The starting design was a 113-residue nanobody set against the strands and adjoining loops of major sperm protein from Filarioidea. All structures and binding changes described here were computed, not measured.

Target sequence: MSESGTIEAFGMEEFPKMPKNYIGFHVLPTVITLKLDDSSTITLRNSSNYLVLYKIKCTSNNRISIMDCAGILRPKHETVILVYRHHCEIDATDRFLIIYTLVGMQWNAKDANALLCWQRAKAQQIPTKSIIRIAKLKRPKVS

Starting nanobody, numbered sequentially along the chain: DVQLQASGGGSVQAGGSLRLSCVASQNIFSKNIVGWYRQVPGSQRERVALIIGGKIYYAGSVEGRFTISRDNAKNSIYLQMNNLKPEDSAVYYCRAIMKTSYWGQGTQVTVSS

The two are predicted to dock like this:
Amino acid sequence: MSESGTIEAFGMEEFPKMPKNYIGFHVLPTVITLKLDDSSTITLRNSSNYLVLYKIKCTSNNRISIMDCAGILRPKHETVILVYRHHCEIDATDRFLIIYTLVGMQWNAKDANALLCWQRAKAQQIPTKSIIRIAKLKRPKVS
Amino acid sequence: DVQLQASGGGSVQAGGSLRLSCVASQNIFSKNIVGWYRQVPGSQRERVALIIGGKIYYAGSVEGRFTISRDNAKNSIYLQMNNLKPEDSAVYYCRAIMKTSYWGQGTQVTVSS
Repeated sequence: MSESGTIEAFGMEEFPKMPKNYIGFHVLPTVITLKLDDSSTITLRNSSNYLVLYKIKCTSNNRISIMDCAGILRPKHETVILVYRHHCEIDATDRFLIIYTLVGMQWNAKDANALLCWQRAKAQQIPTKSIIRIAKLKRPKVS
Repeated sequence: DVQLQASGGGSVQAGGSLRLSCVASQNIFSKNIVGWYRQVPGSQRERVALIIGGKIYYAGSVEGRFTISRDNAKNSIYLQMNNLKPEDSAVYYCRAIMKTSYWGQGTQVTVSS
């Protein structure tokens, strides 16, 4: 896909090839701090002209719950993912895995469905990238 | 197995109000992350209102107009929707989360302009 034809060619491909050095999808903060029995946020930011199909997983669903773990993020937009740390034993090995790929402009429609889009990406064996974030479990102060 | 039954949807003109209810078959709302989502056919379900960790979160588009509440004695959660707009038209689903996600069957809300 050339720069001169990117928007029209992009809109015709269901799953455009990700540029080799794509840097337009960001996950903030770099370390996710979790308080006991409290919520925290993860911000997904798309600074590019591409649509980004994403999903987010955690190493343990009984310690950490993720609200609304899949979506399509429009160009130049961001979304906030709510996460919750249950009242449970601390595990310093917990991680978030954010998996993403680019999708074509037919997925920019009001009725676009991220779960259907993931099903189609899987069926076509579309390559994905992933970002890992460490869950830092905030300890109570002790003397 | 846990079952959630959503109700209270219907048709209303813009500016009107509706109150949604969701009844659980077991006492799950007191210990779970609970709330309401909505979906226009063919699109993702979007978060409307959640009770999580003693906090309440609203989508920006409904803040000030919608109120979520919980009645643990009745195993129920509610969504009071005031000053309804056509863009609020959707199927509304209740949800409870702990180790797995439990969803109600949905209730249709239609707002006429």

Binder I33 (CDR1), L50 (CDR2) and I97 (CDR3) gathered around target M67. In CDR2, I52 rested on target S39 and Y84, Y57 lay against target L82, and K55 paired with target D38. Target D68 formed salt bridges with binder R47 (framework) and R95 (CDR3), and a hydrogen bond with framework Y37.

## Candidate 1: Y57S+R95Y

These substitutions replaced the binder's ring on target L82 and one of its arginines at target D68. The predicted annotation for Y57S+R95Y was affinity-reducing. No reliable pose emerged, and neither substitution could be singled out.

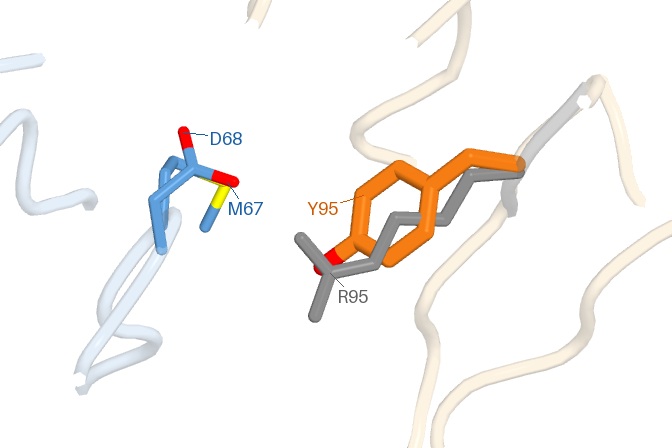
R95Y near target M67 and D68, with the old side chain gray, the new one orange and target residues blue. These views use one predicted model apiece and draw its polar contacts as dashes; only those that persist from model to model count as bonds in the text.

## Candidate 2: R95L

Binder R95, salt-bridged to target D68, became an uncharged leucine. The call for R95L was that predicted binding was about flat, so the starting design remained the running best. The new contacts were uncertain, but the result suggested that this salt bridge was dispensable.

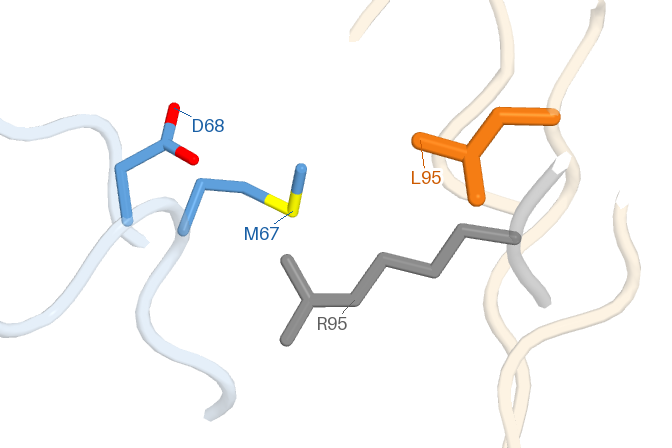
R95L beside target M67 and D68.

## Candidate 3: I52Y+G53D

In the binder's CDR2, I52 lay on target S39 and Y84, while G53 grazed target D37 and Y84. Introduced into this binder, I52Y+G53D was a setback for predicted binding. The pose was unresolved, leaving crowding by tyrosine or repulsion between the new aspartate and target D37 as possible causes.

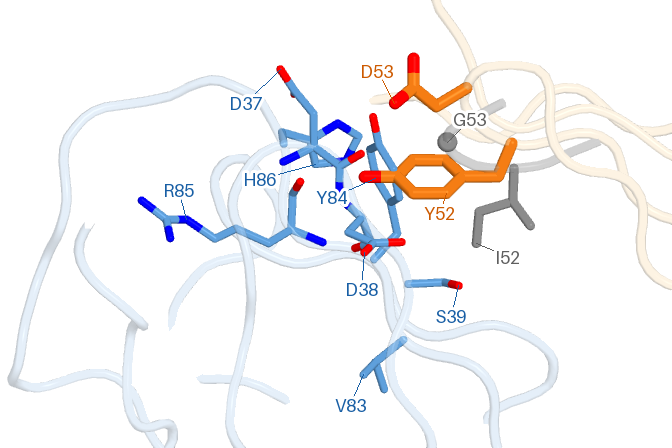
I52Y+G53D overlaid on the earlier pose, near target D37, D38, S39 and Y84.

## Candidate 4: I33Y+Y57I

Binder I33 touched target M67 and Y84, and binder Y57 covered target L82. The computed annotation for I33Y+Y57I was affinity-reducing. No dependable placement was found. A ring may have been too bulky at position 33, though its effect was not isolated.

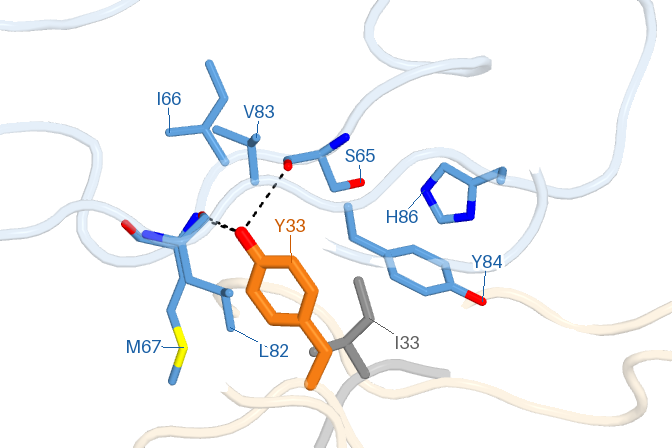
I33Y among target S65, M67, L82 and Y84.

## Candidate 5: G53P

Binder G53, in marginal contact with target D37 and Y84, became proline. For G53P, the call was roughly unchanged predicted binding, and it was not kept. Proline restricts the backbone, but without a trustworthy pose its effect on the loop was unclear.

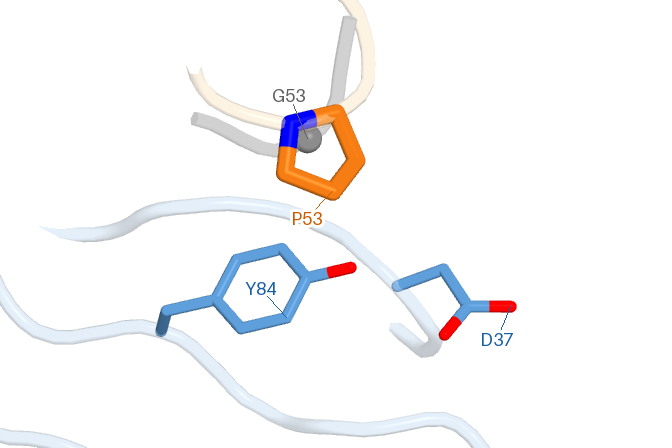
G53P overlaid on the earlier pose, beside target D37 and Y84.

## Candidate 6: L50M+Y57S

Binder L50 leaned on target M67, and binder Y57 on target L82. In this binder, L50M+Y57S was an essentially neutral change for modelled binding and was set aside. Its contacts could not be assigned, so two small effects could not be distinguished from opposing ones.

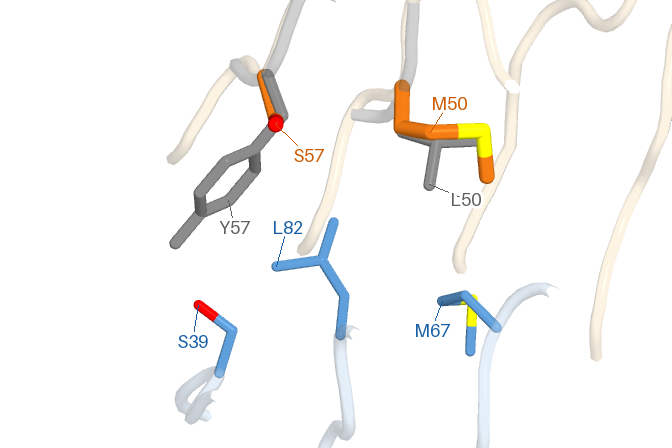
L50M+Y57S overlaid on the earlier pose, with target S39, M67 and L82.

## Candidate 7: I33L+R95Y

Binder I33 sat against target M67 and Y84, while binder R95 paired with target D68. I33L+R95Y was annotated as affinity-reducing in the prediction. There was no firm pose. Both candidates containing R95Y had fared worse, hinting that a ring fitted poorly there, but each carried a second substitution.

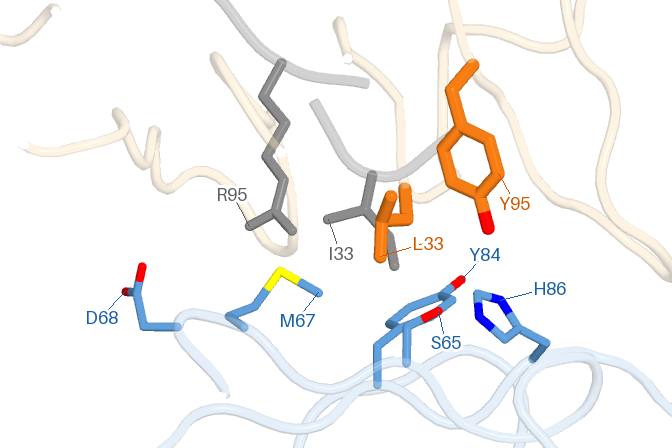
I33L+R95Y near target M67, D68 and Y84.

## Candidate 8: I33Q

Glutamine replaced binder I33, the branched hydrophobic neighbour of target M67 and Y84. The call for I33Q was that predicted binding was down. Although the geometry was uncertain, a polar amide was plausibly a poor match for those largely nonpolar side chains.

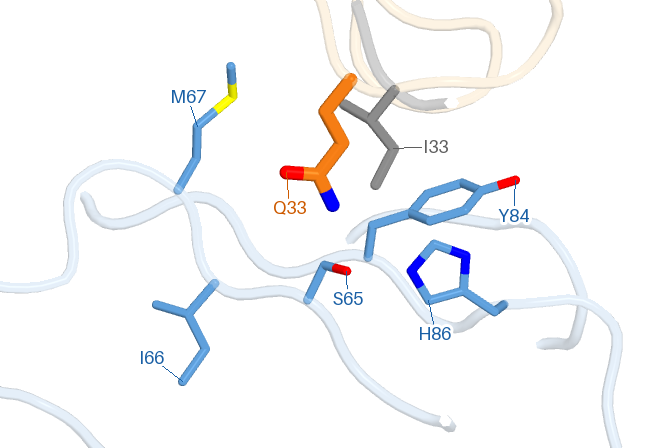
I33Q facing target S65, M67 and Y84.

## Candidate 9: I52W+Y57G

This pair enlarged binder I52, which met target S39 and Y84, and removed the binder's Y57 side chain from target L82. Introduced together, I52W+Y57G set computed binding back. No convincing pose was available. Excess bulk at 52 or lost packing at 57 could have contributed.

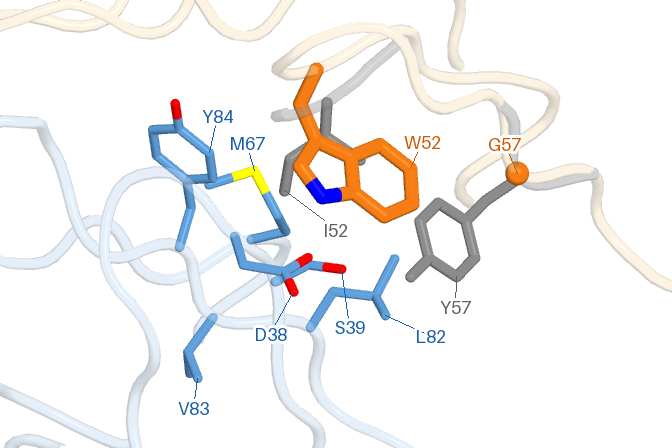
I52W+Y57G overlaid on the earlier pose, with target S39, M67, L82 and Y84.

## Candidate 10: R95L+M98K

In the binder's CDR3, R95 bridged to target D68, and M98 brushed target S65 and H86. The predicted annotation for R95L+M98K was affinity-enhancing, and it became the running best.

Binder L95 made no consistent target contact, and K98 only skimmed target H86. Since R95L alone had been about neutral, M98K seemed to matter, by itself or in combination. The contacts did not explain the gain.

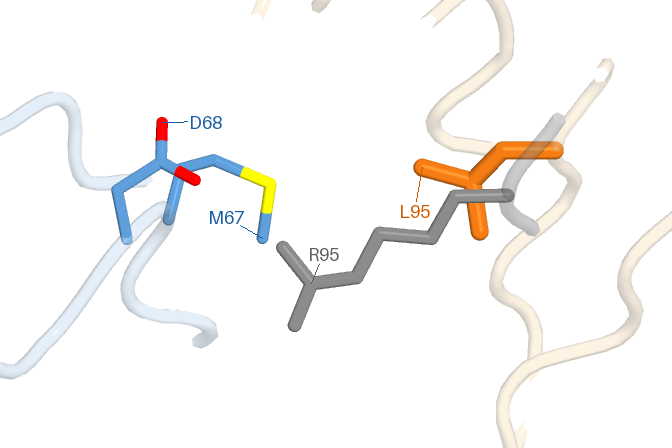
R95L shown with target M67 and D68.

## Candidate 11: G53P+K55A

In the running best, G53 lightly touched target D37, D38 and Y84, and K55 formed a salt bridge with target D38. The call for G53P+K55A was that predicted binding was sharply down. No reliable pose emerged. Alanine cannot form that salt bridge, a plausible cause, although proline had been tolerated only in the starting design and might also have contributed here.

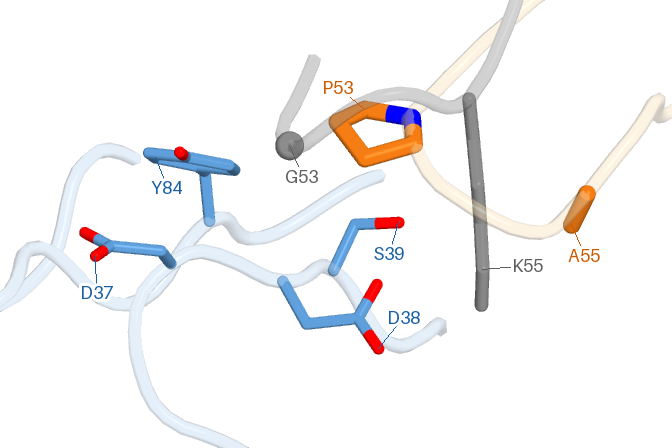
G53P+K55A near target D37, D38, S39 and Y84.

## Candidate 12: Y57S

Binder Y57 now hydrogen-bonded to target S39 and lay against both that serine and target L82. Introduced alone, Y57S was a large setback for predicted binding. The new contacts were unresolved, but serine may have been too short to reach L82. The earlier neutral result with L50M suggested that this cost depended on the surrounding sequence.

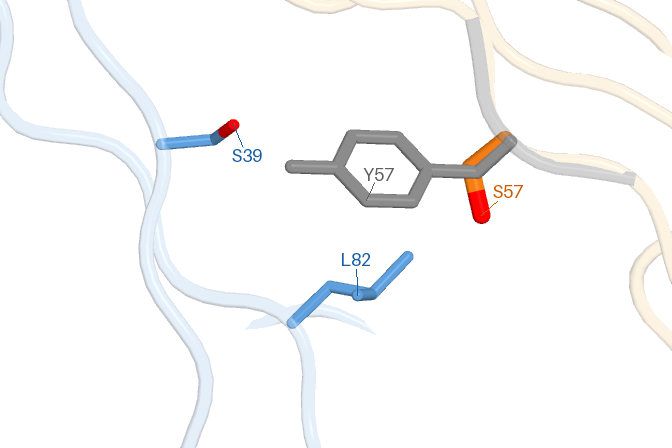
Y57S overlaid on the earlier pose, beside target S39 and L82.

## Candidate 13: Y57N

Binder Y57, still contacting target S39 and L82, became asparagine. The computed annotation for Y57N was affinity-enhancing, and it was carried forward.

Binder N57 kept the contact with target L82 but gave up those with target S39. Apparently neither the ring nor its hydrogen bond was required. Asparagine may have offered enough reach for L82 with less bulk.

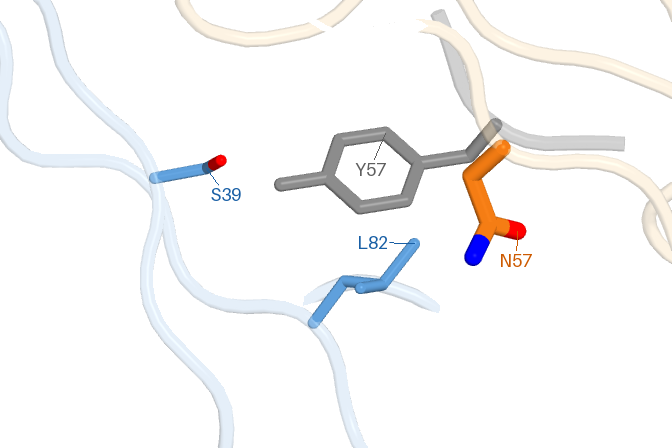
Y57N next to target S39 and L82.

## Candidate 14: I97V+K99E

In the binder's CDR3, I97 rested on target M67, and K99 grazed target N62. The call for I97V+K99E was that predicted binding was up, and both joined the running best.

Binder V97 stayed on target M67, while E99 lay against target N61 and made a backbone hydrogen bond to it. The pose shifted. Binder P41 reached target K110, and binder Q44 met target L73, trading a hydrogen bond to the backbone of target A114 for one to that of I72. Target D68 lost its hydrogen bond with binder Y37 and its salt bridge with binder R47. This reseating may have supplied the gain, which could not be assigned to either substitution.

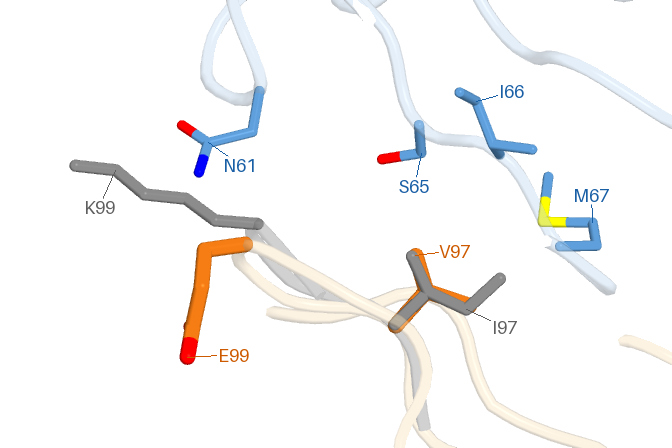
I97V+K99E with the old binder overlaid on the new pose, near target N61, S65, I66 and M67.

## Candidate 15: L50G

Binder L50, by now only just touching target M67 and L82, lost its side chain. Introduced into this binder, L50G was an improvement for predicted binding and was kept.

G50 scarcely contacted target M67, but the pose moved again. Binder Y37 gained contact with target M67, binder I52 reached target S65, and binder K55 hydrogen-bonded to the backbone of target D37. Contacts were lost between binder I33 and target Y84 and between binder P41 and target K110, as was a salt bridge from binder R45 to target D68. Removing leucine probably gave neighbouring residues room to settle.

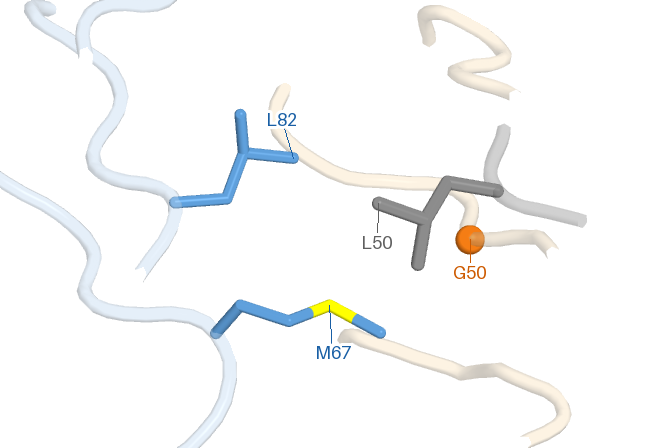
L50G beside target M67 and L82.

## Candidate 16: G50E

Binder G50, at the edge of target M67, became glutamate. The predicted annotation for G50E was strongly affinity-reducing, and glycine stayed. No dependable pose was found. A long, charged side chain would likely have been hard to accommodate beside hydrophobic target M67 and L82.

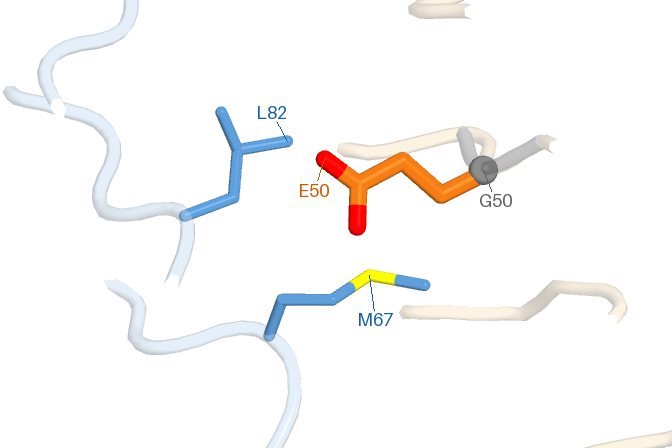
G50E overlaid on the earlier pose, near target M67 and L82.

## The overall best design

Candidate 15 was the overall best, carrying L50G+Y57N+R95L+I97V+M98K+K99E. Its interface was modelled with confidence, and its predicted binding was far better than that of the starting design.

Final sequence: DVQLQASGGGSVQAGGSLRLSCVASQNIFSKNIVGWYRQVPGSQRERVAGIIGGKINYAGSVEGRFTISRDNAKNSIYLQMNNLKPEDSAVYYCLAVKETSYWGQGTQVTVSS

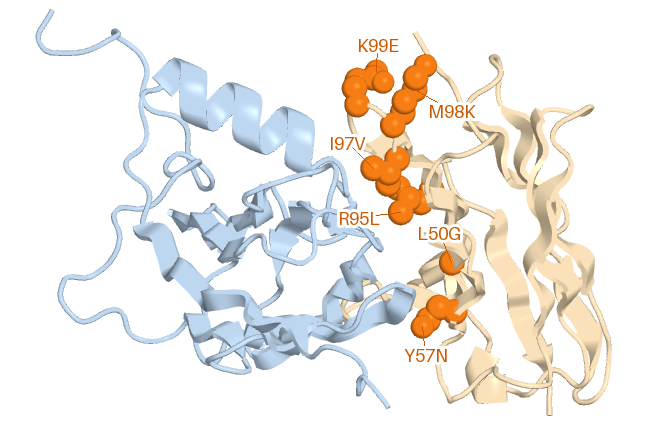
The final complex, with the target pale blue, the binder pale orange and side chains that differ from the start as orange spheres.

## What this target wanted

The predictions favored compact packing over target M67, L82 and Y84. Binder I33, Y37, R47 and I52 converged on M67, binder R47, I52 and N57 covered L82, and I52 also met Y84. Hydrogen bonds linked the backbones of binder G53 and G42 to target Y84 and R74 respectively, binder K55 to the backbone of target D37, and binder Q44 to the backbones of target I72 and R74. Salt bridges to target D68 appeared unnecessary, and it ended up against binder W103.

On the binder, the favored choices were isoleucine at 33 and 52, glycine at 50 and 53, lysine at 55 and asparagine at 57. The CDR3 gains were supported only as pairs, L95 with K98 and V97 with E99. The predictions argued against glutamine at 33, glutamate at 50 and, at least alongside L95 and K98, serine at 57. Aromatic residues at 33, 52 or 95 and removal of K55 also looked unfavorable, though that evidence came only from paired substitutions.